# Editing a minibinder against a nogalonic acid methyl ester cyclase

The target is nogalonic acid methyl ester cyclase / aklanonic acid methyl ester cyclase from Chloroflexota, possibly one domain of it.

Target sequence: MSLEENKAVARRYFEDAPFNPAACDEIFAPSFQFHAIVHTGVTPQTVESNPQSEQAAYEQHQAIWGGWHFQIEEMIAEGDRVMVRWTSHGTHQGEFNGLPPTGTYTTNSGINIFRIVDGKIIEVWDIYDRLWAWQQLGVLPEIKEALAKRREELLAQQGQPTA

Starting binder, the first parent sequence: SRFFLEYVDVDYMLEKARKLAPTGKPLRVLYIALKDGGKKAVIRFYPNVRVALKDDKLIIFDAKGKELEAIPKSDIAALVVSPQKPQ

A model of the two together, with the target as the first chain:
């Protein structure tokens, strides 16, 4: 497969499958590895996935995130690998991990690396700004607020006046 | 961004499954990962199943009531269940 053909597969991941989840049978290997680059207590960080589960995940994303879509910001290919830097958009309109819909318009940024063999994705690495994701939904505080709170706690533990 | 990897609140998902079981409505089990010392999880997808929580186990049945899986709650590291899509 050429570098341009590999880029086309990676592009479908962001620009086709979100609106046409049946594309998952065409772009994913029957079994592939997905690596989440995250240390926030997600277990496991690596899973073996498949086209059927990917199709269902795309369908669920569309149900939760109104107007869910991506913009590809840049794409680089070398060997059997494609790197994509992207922006995502979606309005929180469905129940999400127990959180009722907030109506919040959300955005995010991330990078994926794909390994693509014979026109199919066999391995994915994914990272995005998870802190920003949770802050937008009101689940985590803004950093300035969190720092002020932690500073007060530490000063109080040391017997210092809190300002 | 991978929906089911971000939302691995097992207790929430088990409660969601518990609420759906008495209705008899089919659901999807999109993801089961096991607590196994860092072992790679395999994603299981059951598109049209019923579930029960019994004796601290998640039991998955097919549409005819045949048991497919019986997984101790203590072994579950991550689980995603959802209602079946409306027809």
């Amino acid at each position: 497969m050429s570098l341009e053909e590999n880029k086309a597969v990676a592009r479908r991941y962001f620009e086709d499958a979100p609106f046409n989840p049946a594309a998952c049978d065409e772009i994913f290997a029957p079994s592939f590895q997905f690596h989440a680059i995250v240390h926030t207590g997600v277990t496991p960080q690596t899973v073996e996935s498949n086209p059927q589960s990917e199709q269902a995940a795309y369908e669920q994303h569309q149900a939760i995130w109104g107007g869910w879509h991506f913009q590809i910001e840049e794409m680089i290919a070398e060997g059997d690998r494609v790197m994509v830097r992207w922006t995502s958009h979606g309005t929180h309109q469905g129940e999400f991990n127990g959180l009722p819909p907030t109506g919040t318009y959300t955005t995010n940024s991330g990078i994926n690396i794909f390994r693509i063999v014979d026109g199919k994705i066999i391995e994915v690495w994914d990272i995005y700004d998870r802190l920003w994701a949770w802050q937008q939904l009101g689940v985590l505080p803004e950093i300035k607020e969190a720092l002020a709170k932690r500073r007060e706690e530490l000063l109080a533990q040391q017997g210092q006046p809190t300002a | 961004s991978r929906f089911f990897l971000e939302y691995v609140d097992v207790d929430y998902m088990l409660e969601k499954a518990r609420k759906l079981a008495p209705t008899g409505k089919p659901l999807r089990v999109l993801y089961i990962a096991l607590k196994d010392g860092g072992k790679k999880a395999v994603i299981r997808f059951y598109p049209n199943v019923r579930v029960a929580l019994k004796d601290d186990k998640l039991i998955i049945f097919d549409a005819k009531g045949k048991e497919l899986e019986a997984i101790p709650k203590s072994d579950i590291a991550a689980l995603v269940v959802s209602p079946q899509k409306p027809q």

All structures and binding effects here are computed, not measured, and may be mistaken.

## L5E+E6D

In the binder's N-terminal loop, L5 packs against target F34, while E6 hydrogen-bonds to target Y128 and forms a salt bridge with R130. If L5E+E6D is introduced, the predicted verdict for binding is impairment. The variant cannot be placed reliably on the target. Charging a hydrophobic position and shortening an acid could each be costly, but their effects cannot be separated.

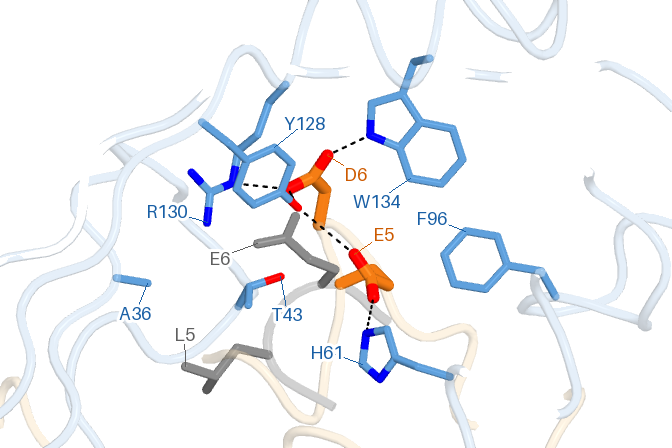
L5E+E6D near target F34's fellow strand residue A36, plus T43, Y128 and R130, with old side chains gray, new ones orange and target residues blue. Here and below, any dashes link polar atoms that lie close in one sampled model; a bond that most other predictions lack is treated as absent in the text.

## A63S

Binder A63 lies in a loop and has no steady target contact. In silico, the A63S variant's affinity improves greatly over the parent sequence. Serine makes no steady contact either, yet binder V8 gains a backbone hydrogen bond to target N97, and binder I32 and L34 now pack on target V47 and P44. Any effect is presumably indirect. A63S is carried forward.

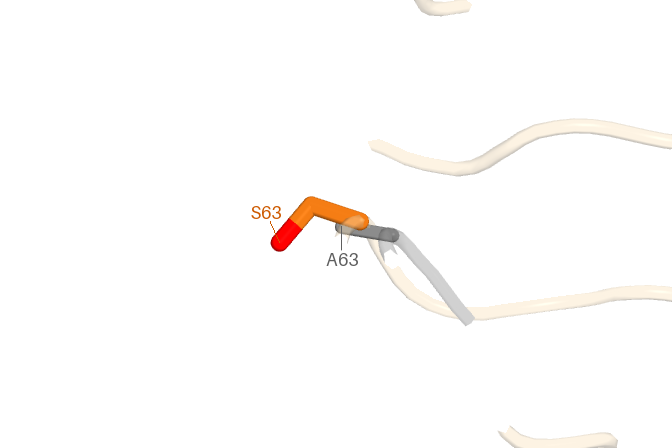
A63S, with no target residue close enough to draw.

## L5M+I43M

Binder L5 now only grazes target A36 and T43. Binder I43, in strand 2, pairs backbones with target E48, packs on S49 and S53, and has a backbone hydrogen bond to N50. Grafting L5M+I43M onto the parent sequence improves its predicted grip.

M5 packs on target A36 and V47 and forms a backbone hydrogen bond to T43. M43 keeps the old contacts and adds a backbone hydrogen bond to target S53. Flexible, unbranched methionine may fit these surfaces better, though neither edit can be credited alone. Both are carried forward.

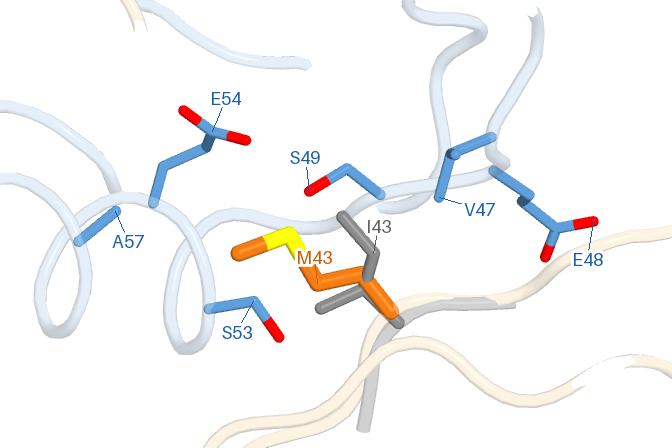
I43M beside target V47, E48, S49 and S53.

## E6N

Binder E6 packs on target Y128 and R130, hydrogen-bonds to Y128, forms a salt bridge with R130 and has a backbone hydrogen bond to N97. With E6N, the computed verdict is essentially no change. Asparagine loses the salt bridge but keeps both hydrogen bonds and packs on target F96, suggesting that a neutral polar group can suffice. The parent sequence stays.

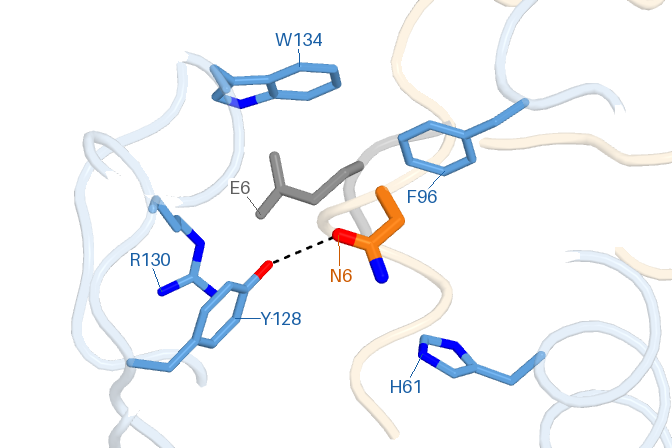
E6N near target F96, Y128 and R130.

## V8P+K40P

Binder loop residue V8 packs on target V42 and has a backbone hydrogen bond to N97; binder K40, in strand 2, forms a salt bridge with target E48. The V8P+K40P variant's modelled affinity falls far below the parent sequence's, and it is dropped.

P8 merely packs on target N97, P40 has no steady contact, and binder E6 loses its bond to N97. Proline restricts the backbone and lacks an amide hydrogen, so it could disturb the loop, the strand or both.

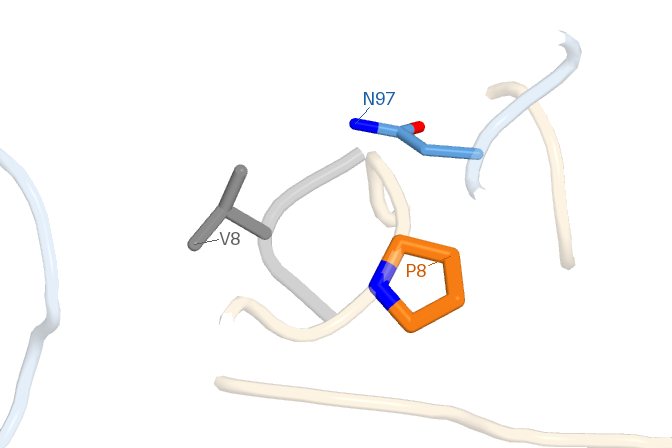
V8P near target N97, with the old binder laid onto the new pose.

## L30Q+F45T

Binder L30, in strand 1, packs on target helix residues S53, A56 and A57. Binder F45, in strand 2, packs on target Q52, S53 and A56, with a backbone hydrogen bond to S53. Grafting on L30Q+F45T leaves the predicted grip about the same. Q30 still packs on target A56, and T45 packs on and hydrogen-bonds to S53. This partly polar surface apparently tolerates polar partners. Neither edit is kept.

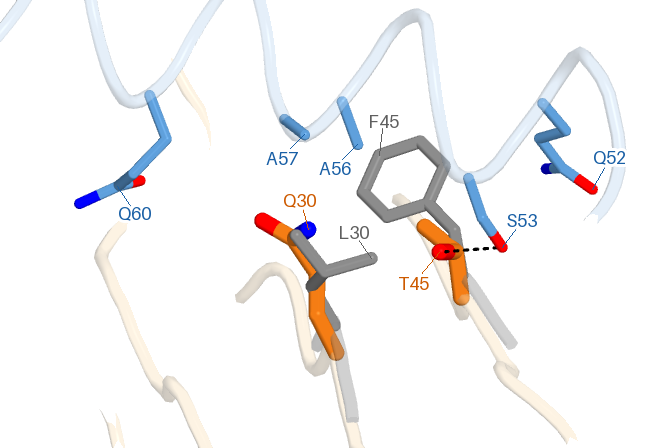
L30Q+F45T against target Q52, S53, A56, A57 and Q60.

## S1I+A41M

Binder S1 only brushes target H61. Binder A41, in strand 2, packs on target P44 and V47 and pairs backbones with E48. If S1I+A41M is introduced, the predicted verdict is severe impairment.

The pose shifts. I1 packs on target Y13, A57, Y58, H61 and W68, but M41 retains only P44 and loses the backbone pairing. Added bulk at either site may displace the binder, so new contacts need not mean a better fit. Both edits are discarded.

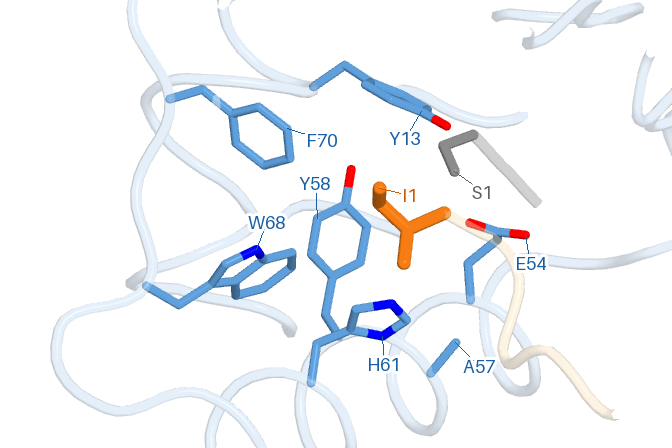
S1I among target Y13, A57, Y58, H61 and W68, with the old binder laid onto the new pose.

## V8T

Binder V8 packs on target V42 and bonds through the backbone to N97. In silico, the V8T variant's affinity improves over the parent sequence.

Threonine, similar in shape but polar, only grazes target N97. Meanwhile binder F3 trades target H61 for W134 and L137, and binder S1 gains a backbone hydrogen bond to H61. The benefit may come from the loop resettling, since position 8's own contacts do not explain it. V8T is carried forward.

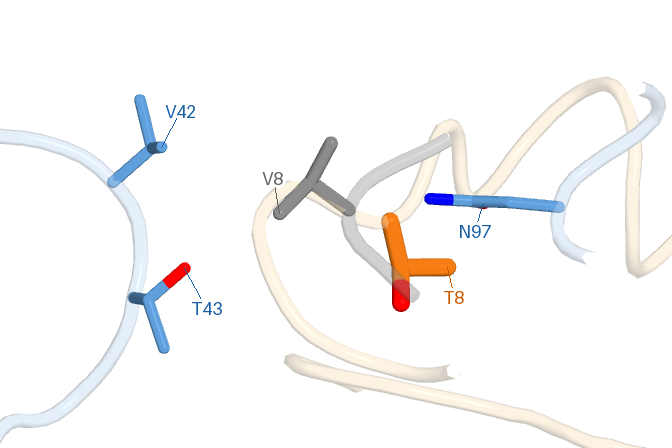
V8T near target V42, T43 and N97.

## E6V

Binder E6 still links to target N97, Y128 and R130. Grafting E6V onto the parent sequence loosens its modelled grip. Valine makes none of these bonds and scarcely reaches target Y128 and R130, while binder F3 loses target W134 and L137. Since asparagine was tolerated, hydrogen bonding probably matters more here than charge. E6 stays.

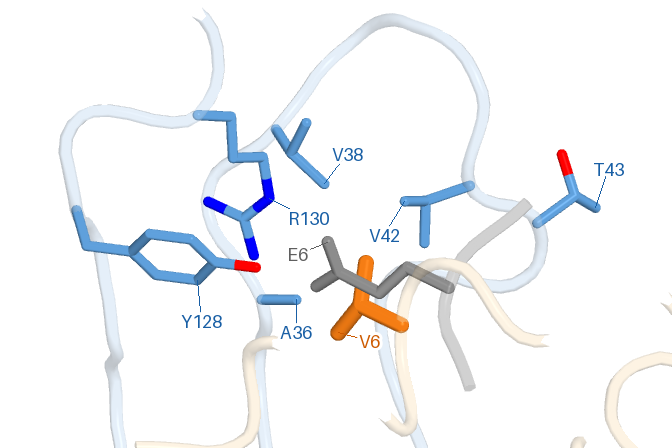
E6V near target V42, T43, Y128 and R130.

## K16H

Binder K16, in helix 1, forms a salt bridge with target E95. With K16H, the predicted verdict is a large loss of binding. Histidine has no steady target contact, and binder F3 loses target L137. Shorter and mostly uncharged, histidine probably cannot replace lysine's long reach to the acid. K16 stays.

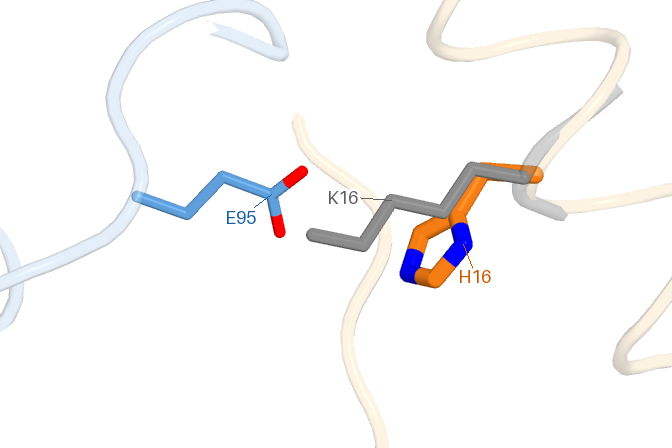
K16H near target E95.

## S1N+V80L

Binder S1 has backbone hydrogen bonds to target Y13 and H61; binder V80, in strand 6, lightly touches target Q60. The S1N+V80L variant's computed affinity is on par with the parent sequence. N1 keeps both bonds and packs on target Y128, and L80 packs on Q60. The extra packing brings no evident gain, and neither edit is kept.

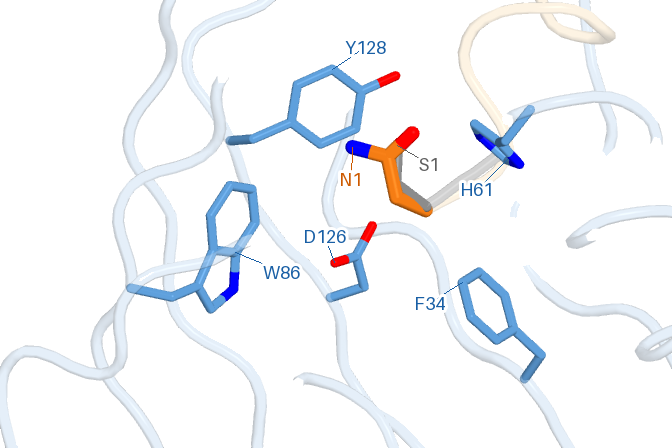
S1N near target F34, H61, D126 and Y128.

## F3H

Binder loop residue F3 packs among target W65, F96, Y128, A133, W134 and L137. Grafting on F3H weakens the predicted grip. Histidine leaves those contacts and only brushes target H61. Its smaller, polar ring likely suits this aromatic, hydrophobic pocket poorly. F3 stays.

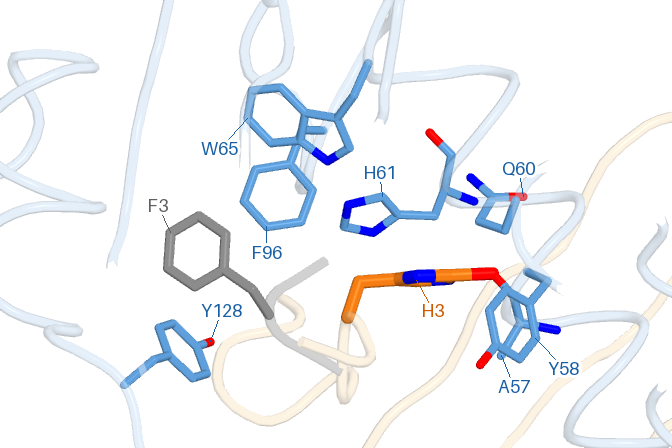
F3H near target H61, W65, F96 and Y128.

## D9Y

Binder loop residue D9 has a backbone hydrogen bond to target N97. If D9Y is introduced, the predicted verdict is no appreciable change. Tyrosine keeps the bond and adds packing on N97. A contact made through the backbone plausibly depends little on the side chain. The edit is not kept.

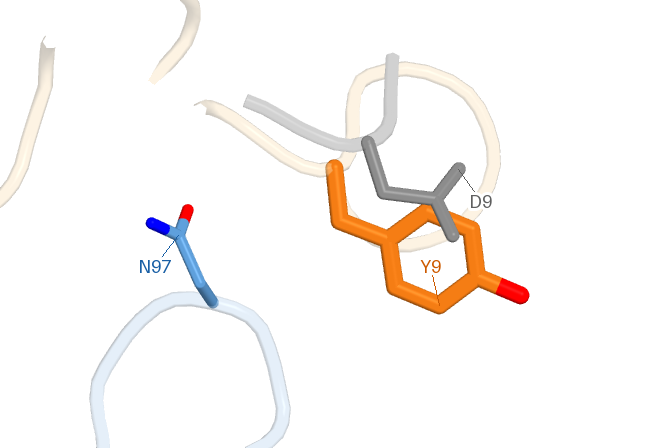
D9Y beside target N97.

## F3M+A41E

Binder F3 occupies the hydrophobic pocket, and binder A41 packs on target P44 and V47 while pairing with E48. In silico, the F3M+A41E variant's affinity declines sharply relative to the parent sequence.

M3 keeps much of the pocket but loses target W65 and L137. E41 keeps the backbone pairing but loses target V47 and brings an acid near E48. Poorer pocket filling, charge repulsion or both could be responsible. Both edits are discarded.

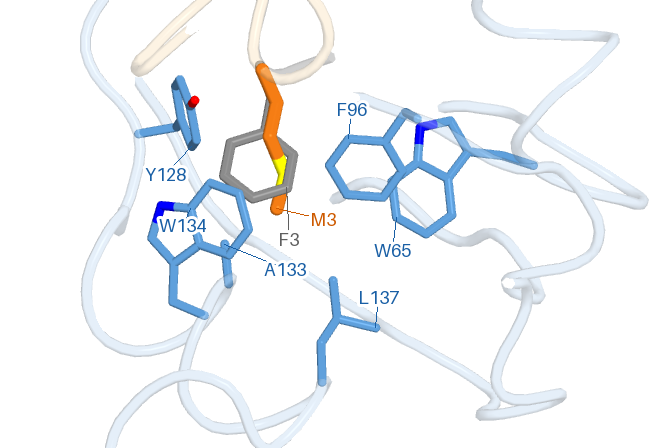
F3M among target W65, F96, Y128, A133, W134 and L137.

## E6K+L30D

Binder E6 bonds to target N97, Y128 and R130, and binder L30 packs on target S53 and A56. Grafting on E6K+L30D greatly loosens the modelled grip, and the variant is dropped.

K6 loses those bonds and only skims target T43, while D30 trades its packing for a hydrogen bond to target Q60. Lysine may be repelled by target R130, and aspartate may sit badly against the helix; the blame cannot be divided.

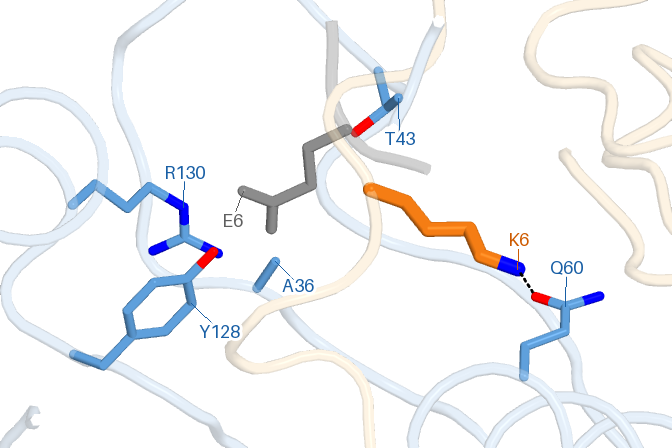
E6K near target T43, Y128 and R130.

## I32L

Binder I32, in strand 1, packs on target P44 and V47. With I32L, the computed verdict is little or no change. Leucine keeps target V47 and exchanges P44 for T43, so either isomer seems to serve. Binder K40 loses its salt bridge to target E48, with no net penalty apparent. I32 stays.

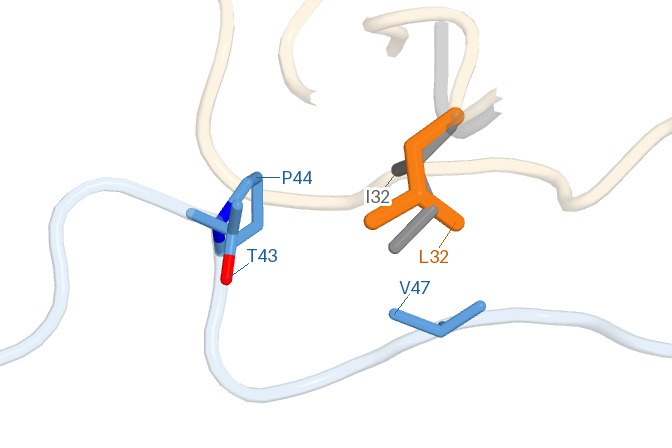
I32L beside target T43, P44 and V47.

## R44V

Binder R44, in strand 2, makes only glancing contact with target S53. The R44V variant's predicted affinity is level with the parent sequence. Valine is equally marginal, suggesting that this side chain contributes little to the interface. The edit is not kept.

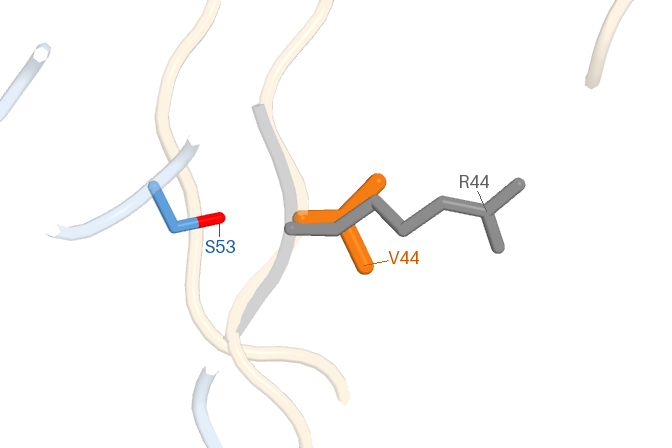
R44V near target S53.

## What this target wants from a binder

The best design carries L5M+V8T+I43M+A63S and is predicted to bind far better than the start, with a confidently modelled interface.

Final sequence: SRFFMEYTDVDYMLEKARKLAPTGKPLRVLYIALKDGGKKAVMRFYPNVRVALKDDKLIIFDSKGKELEAIPKSDIAALVVSPQKPQ

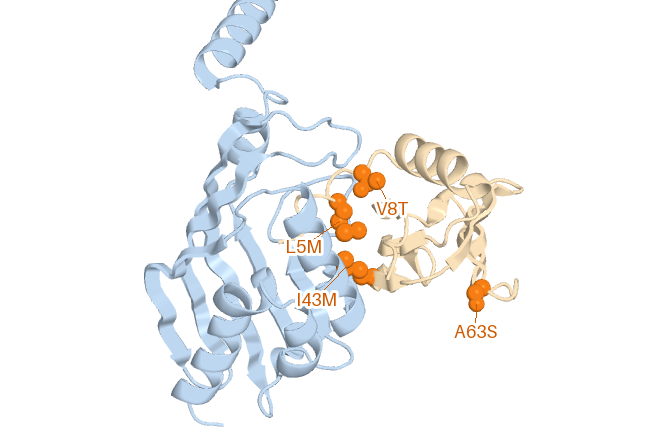
The final complex, with the target pale blue, the binder pale orange and side chains that differ from the start as orange spheres.

The predictions favor an N-terminal loop that puts a large hydrophobic ring, binder F3, into the pocket around target W65, F96 and W134, with binder F4 and Y7 packing nearby. They favor a hydrogen-bonding side chain at binder position 6, glutamate or asparagine, facing target Y128, and a long cation at binder position 16 for target E95.

They also favor binder strand 2 pairing with target E48 through A41 and M43. A small residue looks safest at binder position 41, though it was only changed alongside other edits. Binder positions 9, 32 and 44, and the pairs 30 and 45 or 1 and 80, tolerate the replacements tried. T8 and S63 appear to help indirectly, and the methionines at 5 and 43 are supported only as a pair.

The predictions argue against histidine at binder position 3 or 16 and valine at 6. They also disfavor the combinations L5E+E6D, V8P+K40P, S1I+A41M, F3M+A41E and E6K+L30D, which warn against misplaced charge, proline in contacting segments and bulk that shifts the pose.